The target is a DUF2442 domain-containing protein from Pseudomonadota.

Target sequence: MHTHANAEEDRTPEIIPPITPSAPWRVREVEPRPQFRLWVRFNDGTEGDVDMAGLVRSSGAGVFAALRDEMLFRQVRLECGAVTWPGDLDLAPDAMYEAIKVHGEWVVE

Starting nanobody, numbered sequentially along the chain: QVQLVESGGGLVQPGRSLRLSCAASGYTISRRTVAWYRQAPGKQRELVASIYAGGEAVYADSVKGRFTISRDNGKNTVYLQMNSLKPEDTAVYYCNVPARDYWGQGTQVTVSS

A model of the two together, with the target as the first chain:
């Protein structure tokens, strides 16, 4: 019995632009916004907001407390499909993807 | 094909001014954060200034009051006006669009007597 490739066999020529991405949870775009928010878009076209204000301002922020410095927050970039800041601070793209896929946003605690 | 092209760098004496331009082609930057970074030899690249799509800007303390970032969305271009230049401002200046991690090739600014 033939397995159905869920690249949908065969609507997935080898060099097609990526509606069928390997690793759909990789972030393709990130835009910083005021108040410790981000907008992101993933490889599969899913997009949504990330609200980091609660995490960044909390007593439990840990290493993310550094992002209270807006100059650091604005240095967000993409590194290997993950939202990243200097100092190797990053957000897990799979957790972000799951939250945004289900709820349209990720409120990070 | 997306390209960010910086221009306007050069050799100037301390106290003088330069205006850098970052012109984007193949990508519209009007709704995007754009930033200027610089890197001096042997040093890490540092953020100099950043402007949100809505026009709100921030600056590194070392340049605040001397540098101004601005945009002209009709020309798909962002500028860095650099006044009262100091030898410490000597660096390659890079334009960056974080949304897609686009970088220009850089333009050299040298401040020397």
């Amino acid at each position: 019995m033939h397995t159905h490739a869920n690249a949908e066999e065969d609507r997935t020529p080898e060099i097609i632009p990526p509606i069928t991405p390997s690793a759909p949870w990789r972030v393709r775009e990130v835009e910083p916004r005021p108040q410790f928010r981000l907008w992101v878009r993933f490889n599969d076209g899913t997009e949504g907001d990330v609200d980091m204000a609660g995490l960044v301002r909390s007593s439990g922020a840990g290493v993310f407390a550094a992002l209270r410095d807006e100059m650091l927050f604005r240095q967000v970039r993409l590194e290997c499909g993950a939202v990243t800041w200097p100092g190797d601070l990053d957000l897990a793209p799979d957790a972000m993807y799951e939250a945004i896929k289900v709820h349209g946003e990720w409120v990070v605690e | 094909q997306v390209q960010l092209v910086e221009s306007g760098g050069g050799l100037v004496q301390p106290g003088r001014s330069l205006r850098l331009s970052c012109a984007a082609s193949g990508y519209t930057i009007s709704r995007r954060t754009v930033a200027w970074y610089r890197q001096a030899p042997g040093k890490q690249r540092e953020l100099v200034a950043s402007i949100y799509a809505g026009g709100e800007a921030v600056y590194a303390d070392s340049v605040k009051g001397r540098f101004t970032i601005s945009r002209d969305n009709g020309k798909n271009t962002v500028y860095l006006q650099m006044n009262s230049l100091k030898p410490e401002d000597t660096a390659v200046y890079y334009c960056n669009v974080p949304a897609r991690d686009y970088w220009g090739q850089g333009t050299q600014v040298t401040v020397s007597s």

Nothing here is measured in a lab: both the structures and the effect of each change are computed predictions.

## Step 1: R32A and Y52W

With R32A and Y52W in place, the binder is predicted to fall far short of the parent sequence. In the parent, binder Arg32 forms a salt bridge with target Glu29, while Tyr52 lies against target Pro32, Arg33, Pro34 and Arg74 and hydrogen-bonds to that last residue. The variant has no reliable pose, and either the lost charge or the bulkier ring could be responsible.

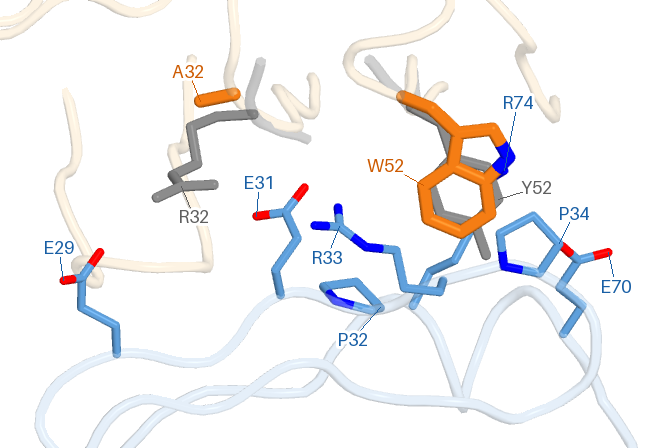
R32A and Y52W near target Glu29, Pro32, Pro34 and Arg74, with old side chains gray, new ones orange and target residues blue. Throughout, dashed lines are the polar contacts of just the one model drawn; the text counts only contacts that most of the models share.

## Step 2: R32Y and T33Y

Predicted affinity following R32Y and T33Y turns out much lower. Binder Thr33, in CDR1, normally hydrogen-bonds to target Glu31 through both backbone and side chain and rests against target Pro32. A tyrosine may be too large for that spot, but the Arg32 salt bridge goes too, and no dependable complex emerges.

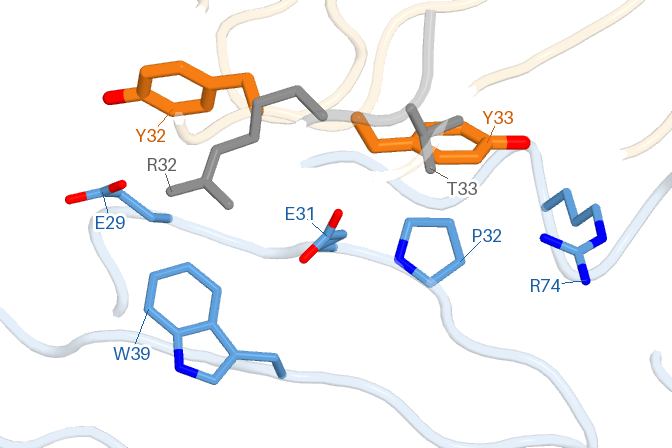
R32Y and T33Y beside target Glu29, Glu31, Pro32 and Trp39.

## Step 3: S50Q

The expected effect of S50Q is that binding gets weaker. Binder Ser50 has a backbone hydrogen bond to target Arg74, whereas Gln50 makes no lasting contact and the nanobody docks differently. The longer side chain probably doesn't fit the original arrangement, which would explain how a side-chain swap costs a backbone bond.

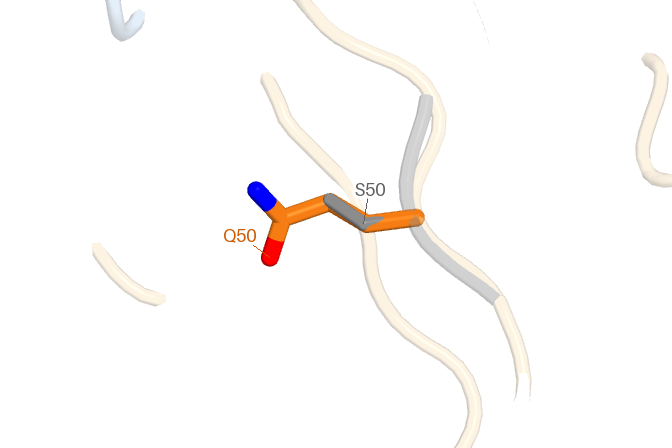
S50Q, with the old binder superimposed on the new pose.

## Step 4: R32A and I51D

In the modelled complex, R32A with I51D is a strongly affinity-reducing change. The salt bridge to target Glu29 is removed again, and binder Ile51, which only grazes target Arg74, becomes charged. The binder can't be placed with confidence. Aspartate in place of a hydrophobic residue might unsettle CDR2, though its effect isn't isolated.

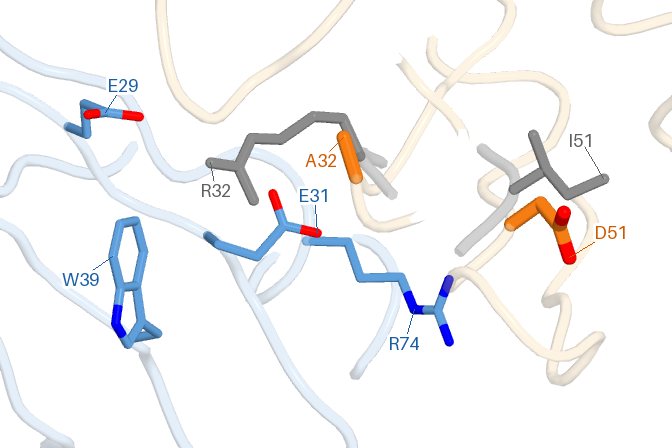
R32A and I51D with target Glu29, Glu31, Trp39 and Arg74.

## Step 5: Y52S

The computed affinity of the Y52S variant, set against the parent sequence, comes out far behind. Serine keeps a hydroxyl but cannot span target Pro32, Arg33, Pro34 and Arg74 as tyrosine does, and no convincing pose remains. Prolines and arginine stems make good surfaces for an aromatic ring, so this one looks like an anchor.

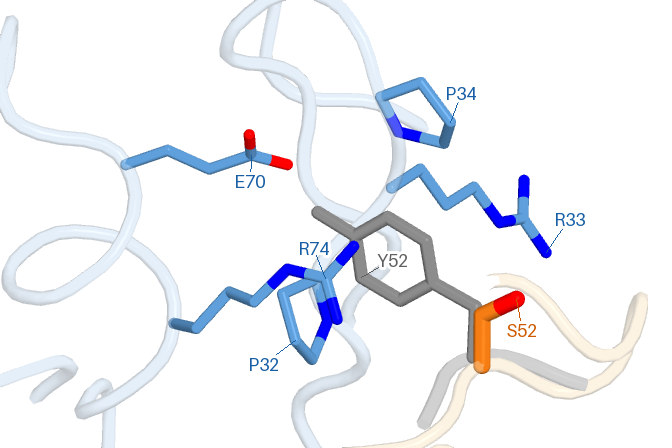
Y52S overlaid on the parent pose, with target Pro32, Arg33, Pro34 and Arg74.

## Step 6: Y27F

With Y27F in place, the binder is predicted to underperform the parent sequence badly. Binder Tyr27 only brushes target Glu29, yet removing its hydroxyl leaves the docking uncertain. The hydroxyl may favor that carboxylate, but the contacts don't explain so large a drop.

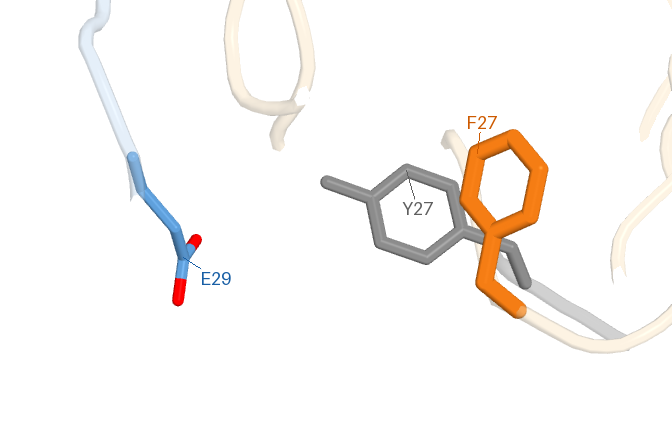
Y27F next to target Glu29.

## Step 7: R100G

Modelled affinity following R100G turns out higher. Binder Arg100, in CDR3, lies against target Glu29, while Gly100 just skims target Arg28. Hydrogen bonds appear elsewhere, from binder Tyr27 to Glu29 and from Thr33 to the backbone of target Pro32. Removing the long side chain plausibly lets CDR1 settle in. R100G joins the parent sequence.

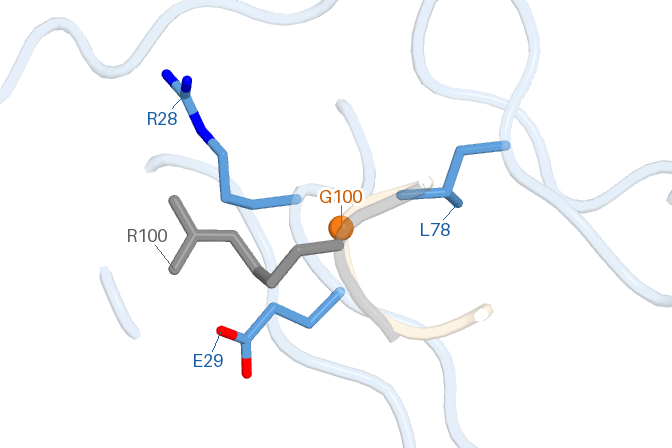
R100G with target Arg28, Glu29 and Leu78.

## Step 8: S50G and G100P

The predicted effect of S50G with G100P is that binding gets much weaker. Binder Ser50 by now sits against target Arg74 and bonds to it through both side chain and backbone. Glycine removes that hydroxyl, while proline stiffens CDR3 near target Arg28. Either could explain why no trustworthy pose is found.

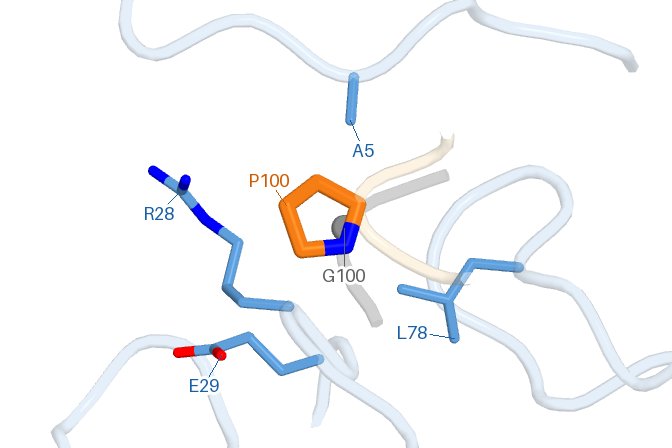
G100P with target Ala5, Arg28, Glu29 and Leu78.

## Step 9: T33G and A99G

T33G with A99G is computed to be a sharply affinity-reducing change. Gly33 gives up threonine's hold on target Glu31 and Pro32, and the backbone bond from binder position 99 moves from target Val30 to Val76. Binder Pro98 now meets Pro32, but Tyr27 loses its bond to target Glu29 and Ser50 its backbone bond to Arg74. The added glycines may loosen both loops.

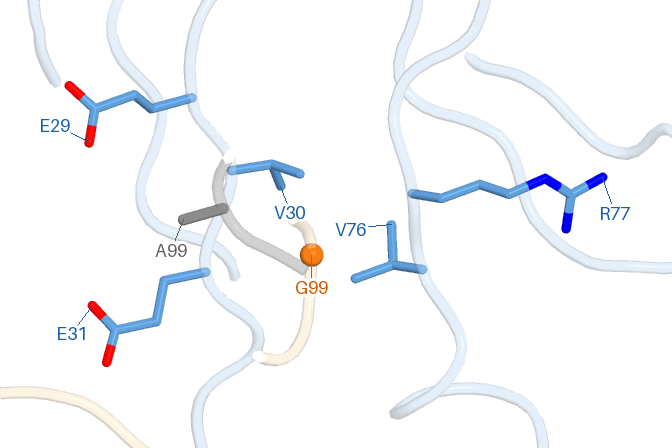
A99G among target Glu29, Val30, Glu31 and Val76.

## Step 10: R32F and Y59D

The predicted affinity of the variant with R32F and Y59D comes out ahead of the parent sequence. Binder Arg32 pairs with target Glu29 and touches Trp39, but also sits near the target's positive Arg41. Phe32 lies against target Glu31 and Trp39, perhaps trading the salt bridge for aromatic packing without repulsion. Binder position 59 hardly reaches target Met71 before or after, though a contribution from it can't be excluded. Both changes carry forward.

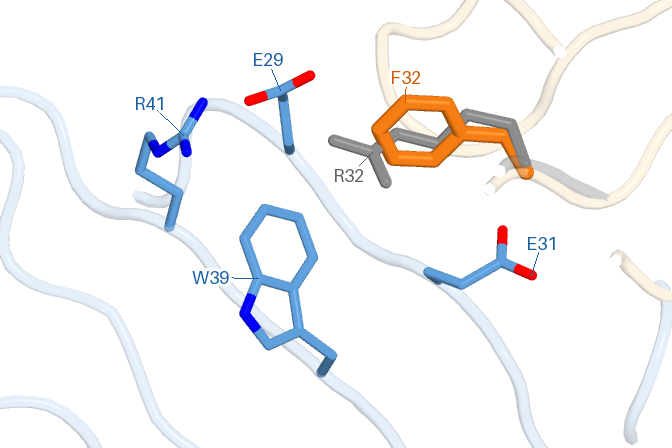
R32F with target Glu29, Glu31, Trp39 and Arg41.

## Step 11: Y27N

With Y27N in place, the binder is expected to underperform the parent sequence. Tyr27 hydrogen-bonds to target Glu29, whereas Asn27 finds no stable partner, and binder Phe32 also comes off target Trp39. Asparagine is polar but probably too short to reach.

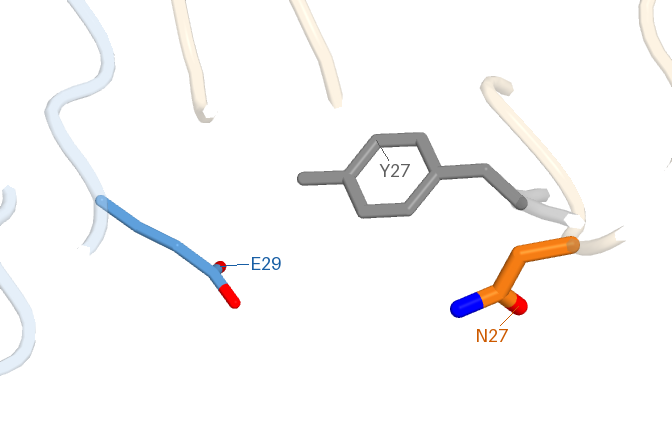
Y27N beside target Glu29.

## Step 12: P98L

Computed affinity following P98L turns out far lower. Binder Pro98 lightly touches target Val30 and Val76, while Leu98 presses on Val30 and Pro32, and the pose shifts. Binder Glu56 gains a salt bridge to target Arg74, but Thr33 stops packing against Pro32, Leu47 leaves target Met71, and Ser50 loses its backbone bond to Arg74. The extra bulk seems to lever established contacts apart.

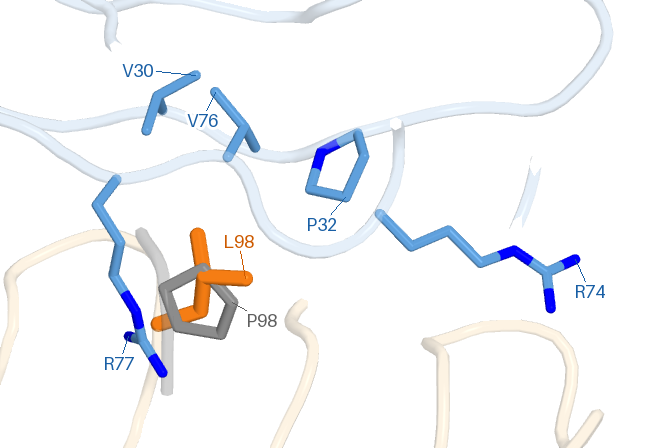
P98L with target Val30, Pro32, Arg74 and Val76.

## Step 13: F32H and T33R

The modelled effect of F32H with T33R is that binding gets far weaker. A more polar ring replaces the one lying on target Glu31 and Trp39, and no reliable pose results. Arginine might look like a natural partner for Glu31, but it probably can't reproduce threonine's short-range hydrogen bonds.

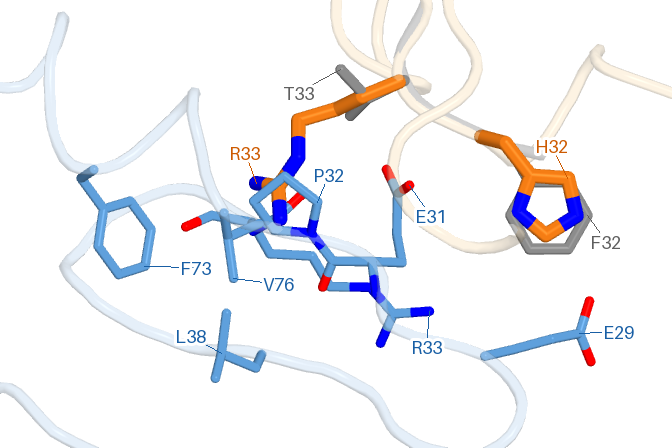
F32H and T33R overlaid on the parent pose, near target Glu29, Glu31, Pro32 and Phe73.

## Step 14: V58L

In the predicted complex, V58L is an affinity-enhancing change. Binder Val58 contacts target Met71 and Arg74; Leu58 keeps both and extends to Glu70, while binder Tyr52 gains a hydrogen bond to that same glutamate. A slightly longer hydrophobic side chain appears to cover this target helix better. V58L is kept.

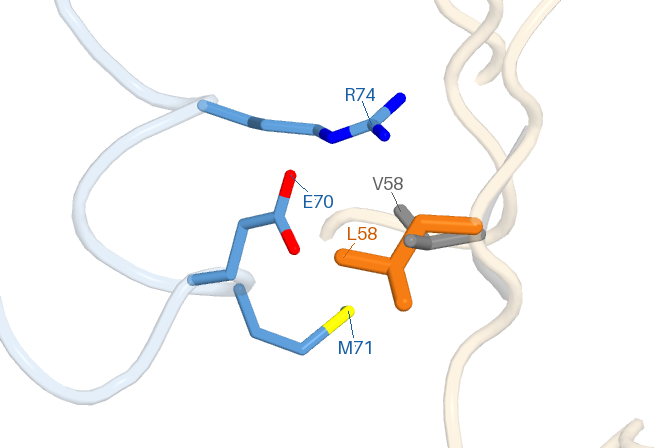
V58L against target Glu70, Met71 and Arg74.

## Step 15: Y52F and L58N

Set against the parent sequence, the variant with Y52F and L58N comes out far behind in predicted affinity. Phe52 keeps the ring's packing partners but loses the bond to target Glu70. Asn58 bonds to Glu70 instead and still touches target Met71 and Arg74, yet the pose shifts. The new bond apparently can't make up for the missing hydroxyl, the lost hydrophobic surface, or both.

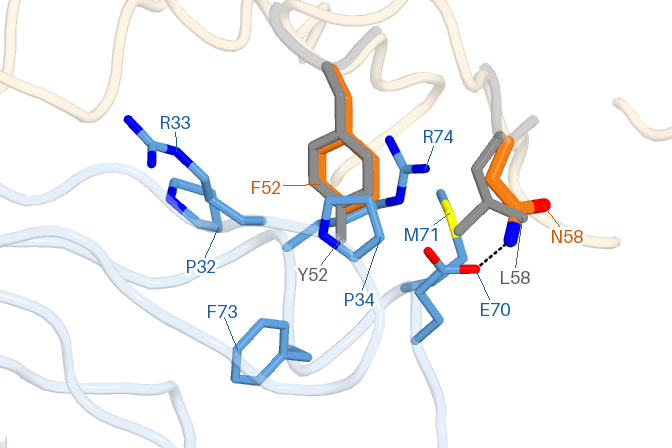
Y52F and L58N with target Pro32, Pro34, Glu70, Met71 and Arg74.

## Step 16: T33E and I51T

With T33E and I51T in place, the binder is predicted to do much worse than the parent sequence. Glu33 would put a negative charge beside target Glu31, threonine's hydrogen-bond partner, so repulsion is plausible. Binder Ile51 has only marginal contact with target Arg74, but without a credible pose or a separate test, I51T can't be cleared.

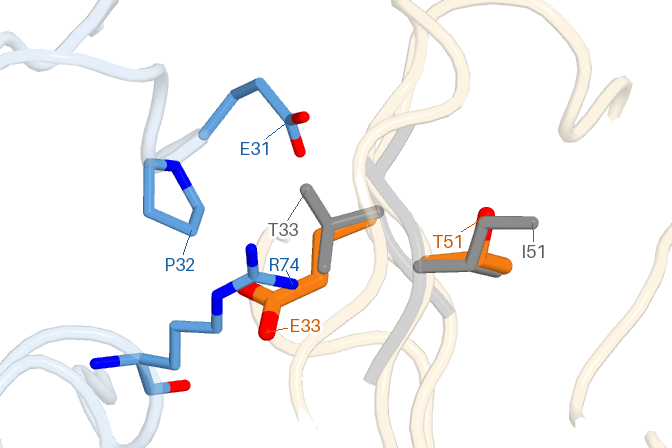
T33E and I51T overlaid on the parent pose, with target Glu31, Pro32 and Arg74.

## Step 17: Y52R and D101L

Expected affinity following Y52R and D101L turns out much lower. Arg52 would replace the packed ring with a positive charge near target Arg33 and Arg74, likely a poor match. Binder Asp101 only grazes target Leu78, and its share is unknown. The variant has no well-defined docking.

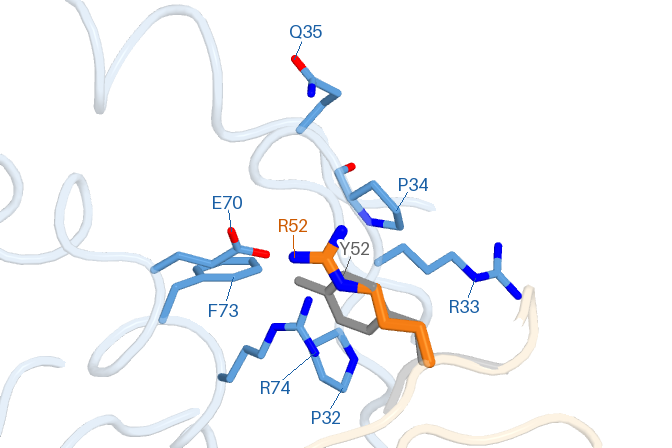
Y52R overlaid on the parent pose, near target Arg33, Pro34, Glu70 and Arg74.

## Step 18: Y27S and R31M

The computed effect of Y27S with R31M is that binding gets weaker. Ser27 loses the hydrogen bond to target Glu29, and binder Phe32 slips off target Glu31. Binder position 31 scarcely contacts the target as either residue, so lost reach at position 27 is the likelier cause, as with Y27N.

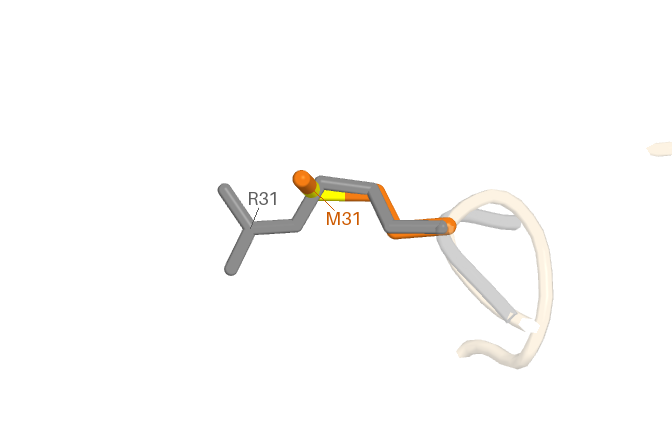
A close-up of R31M on the binder.

## Step 19: P98F

P98F is predicted to be a severely affinity-reducing change. Proline's light contact with target Val30 and Val76 gives way to a complex that can't be placed reliably. Together with P98L, this suggests that the site has little room, or that CDR3 needs proline to hold its shape.

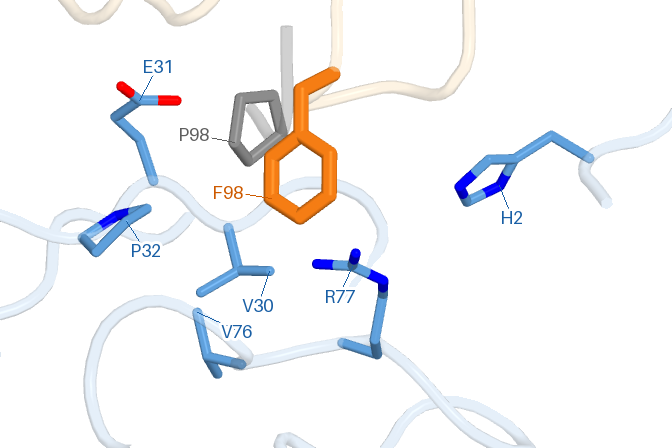
P98F with target Val30, Glu31, Pro32 and Val76.

## The resulting design and what the target favors

The best design is the one from step 14, carrying R32F, V58L, Y59D and R100G. It is predicted to bind far better than the start, with a confidently modelled interface.

Final sequence: QVQLVESGGGLVQPGRSLRLSCAASGYTISRFTVAWYRQAPGKQRELVASIYAGGEALDADSVKGRFTISRDNGKNTVYLQMNSLKPEDTAVYYCNVPAGDYWGQGTQVTVSS

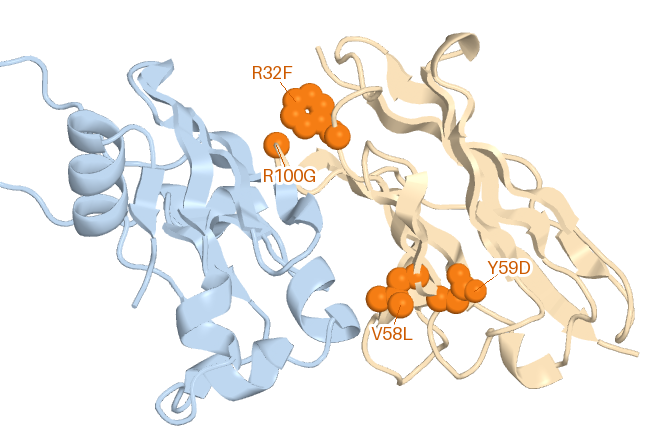
The whole final complex, with the target pale blue, the binder pale orange and side chains that differ from the start as orange spheres.

The predictions favor a binder that holds both the target strand from Glu29 to Pro34 and the helix from Glu70 to Gln75. Along the strand, they favor Tyr27, whose hydroxyl reaches target Glu29, and a compact Thr33 bonding to target Glu31 and Pro32. Binder Phe32 packs against Glu31, although its gain is seen only together with Y59D. In CDR3, the preferred arrangement is Pro98, Ala99 bonding backbone to backbone with target Val30, and glycine over arginine at 100.

Binder Tyr52 links the two surfaces, with its ring against target Pro32, Arg33, Pro34 and Arg74 and its hydroxyl on Glu70. On the helix, the predictions favor a small Ser50 against Arg74 and a hydrophobic Leu58 across Glu70, Met71 and Arg74. The binder's framework residues Tyr37 and Leu47 add packing at target Gln75, though neither is varied.

The predictions disfavor extra bulk at binder positions 50 and 98 and the loss of either tyrosine at 27 or 52. Every replacement of Thr33 also fares poorly, though always alongside another change. A new contact, even a salt bridge, is not expected to help if the binder has to give up its established hold on the strand and helix to make it.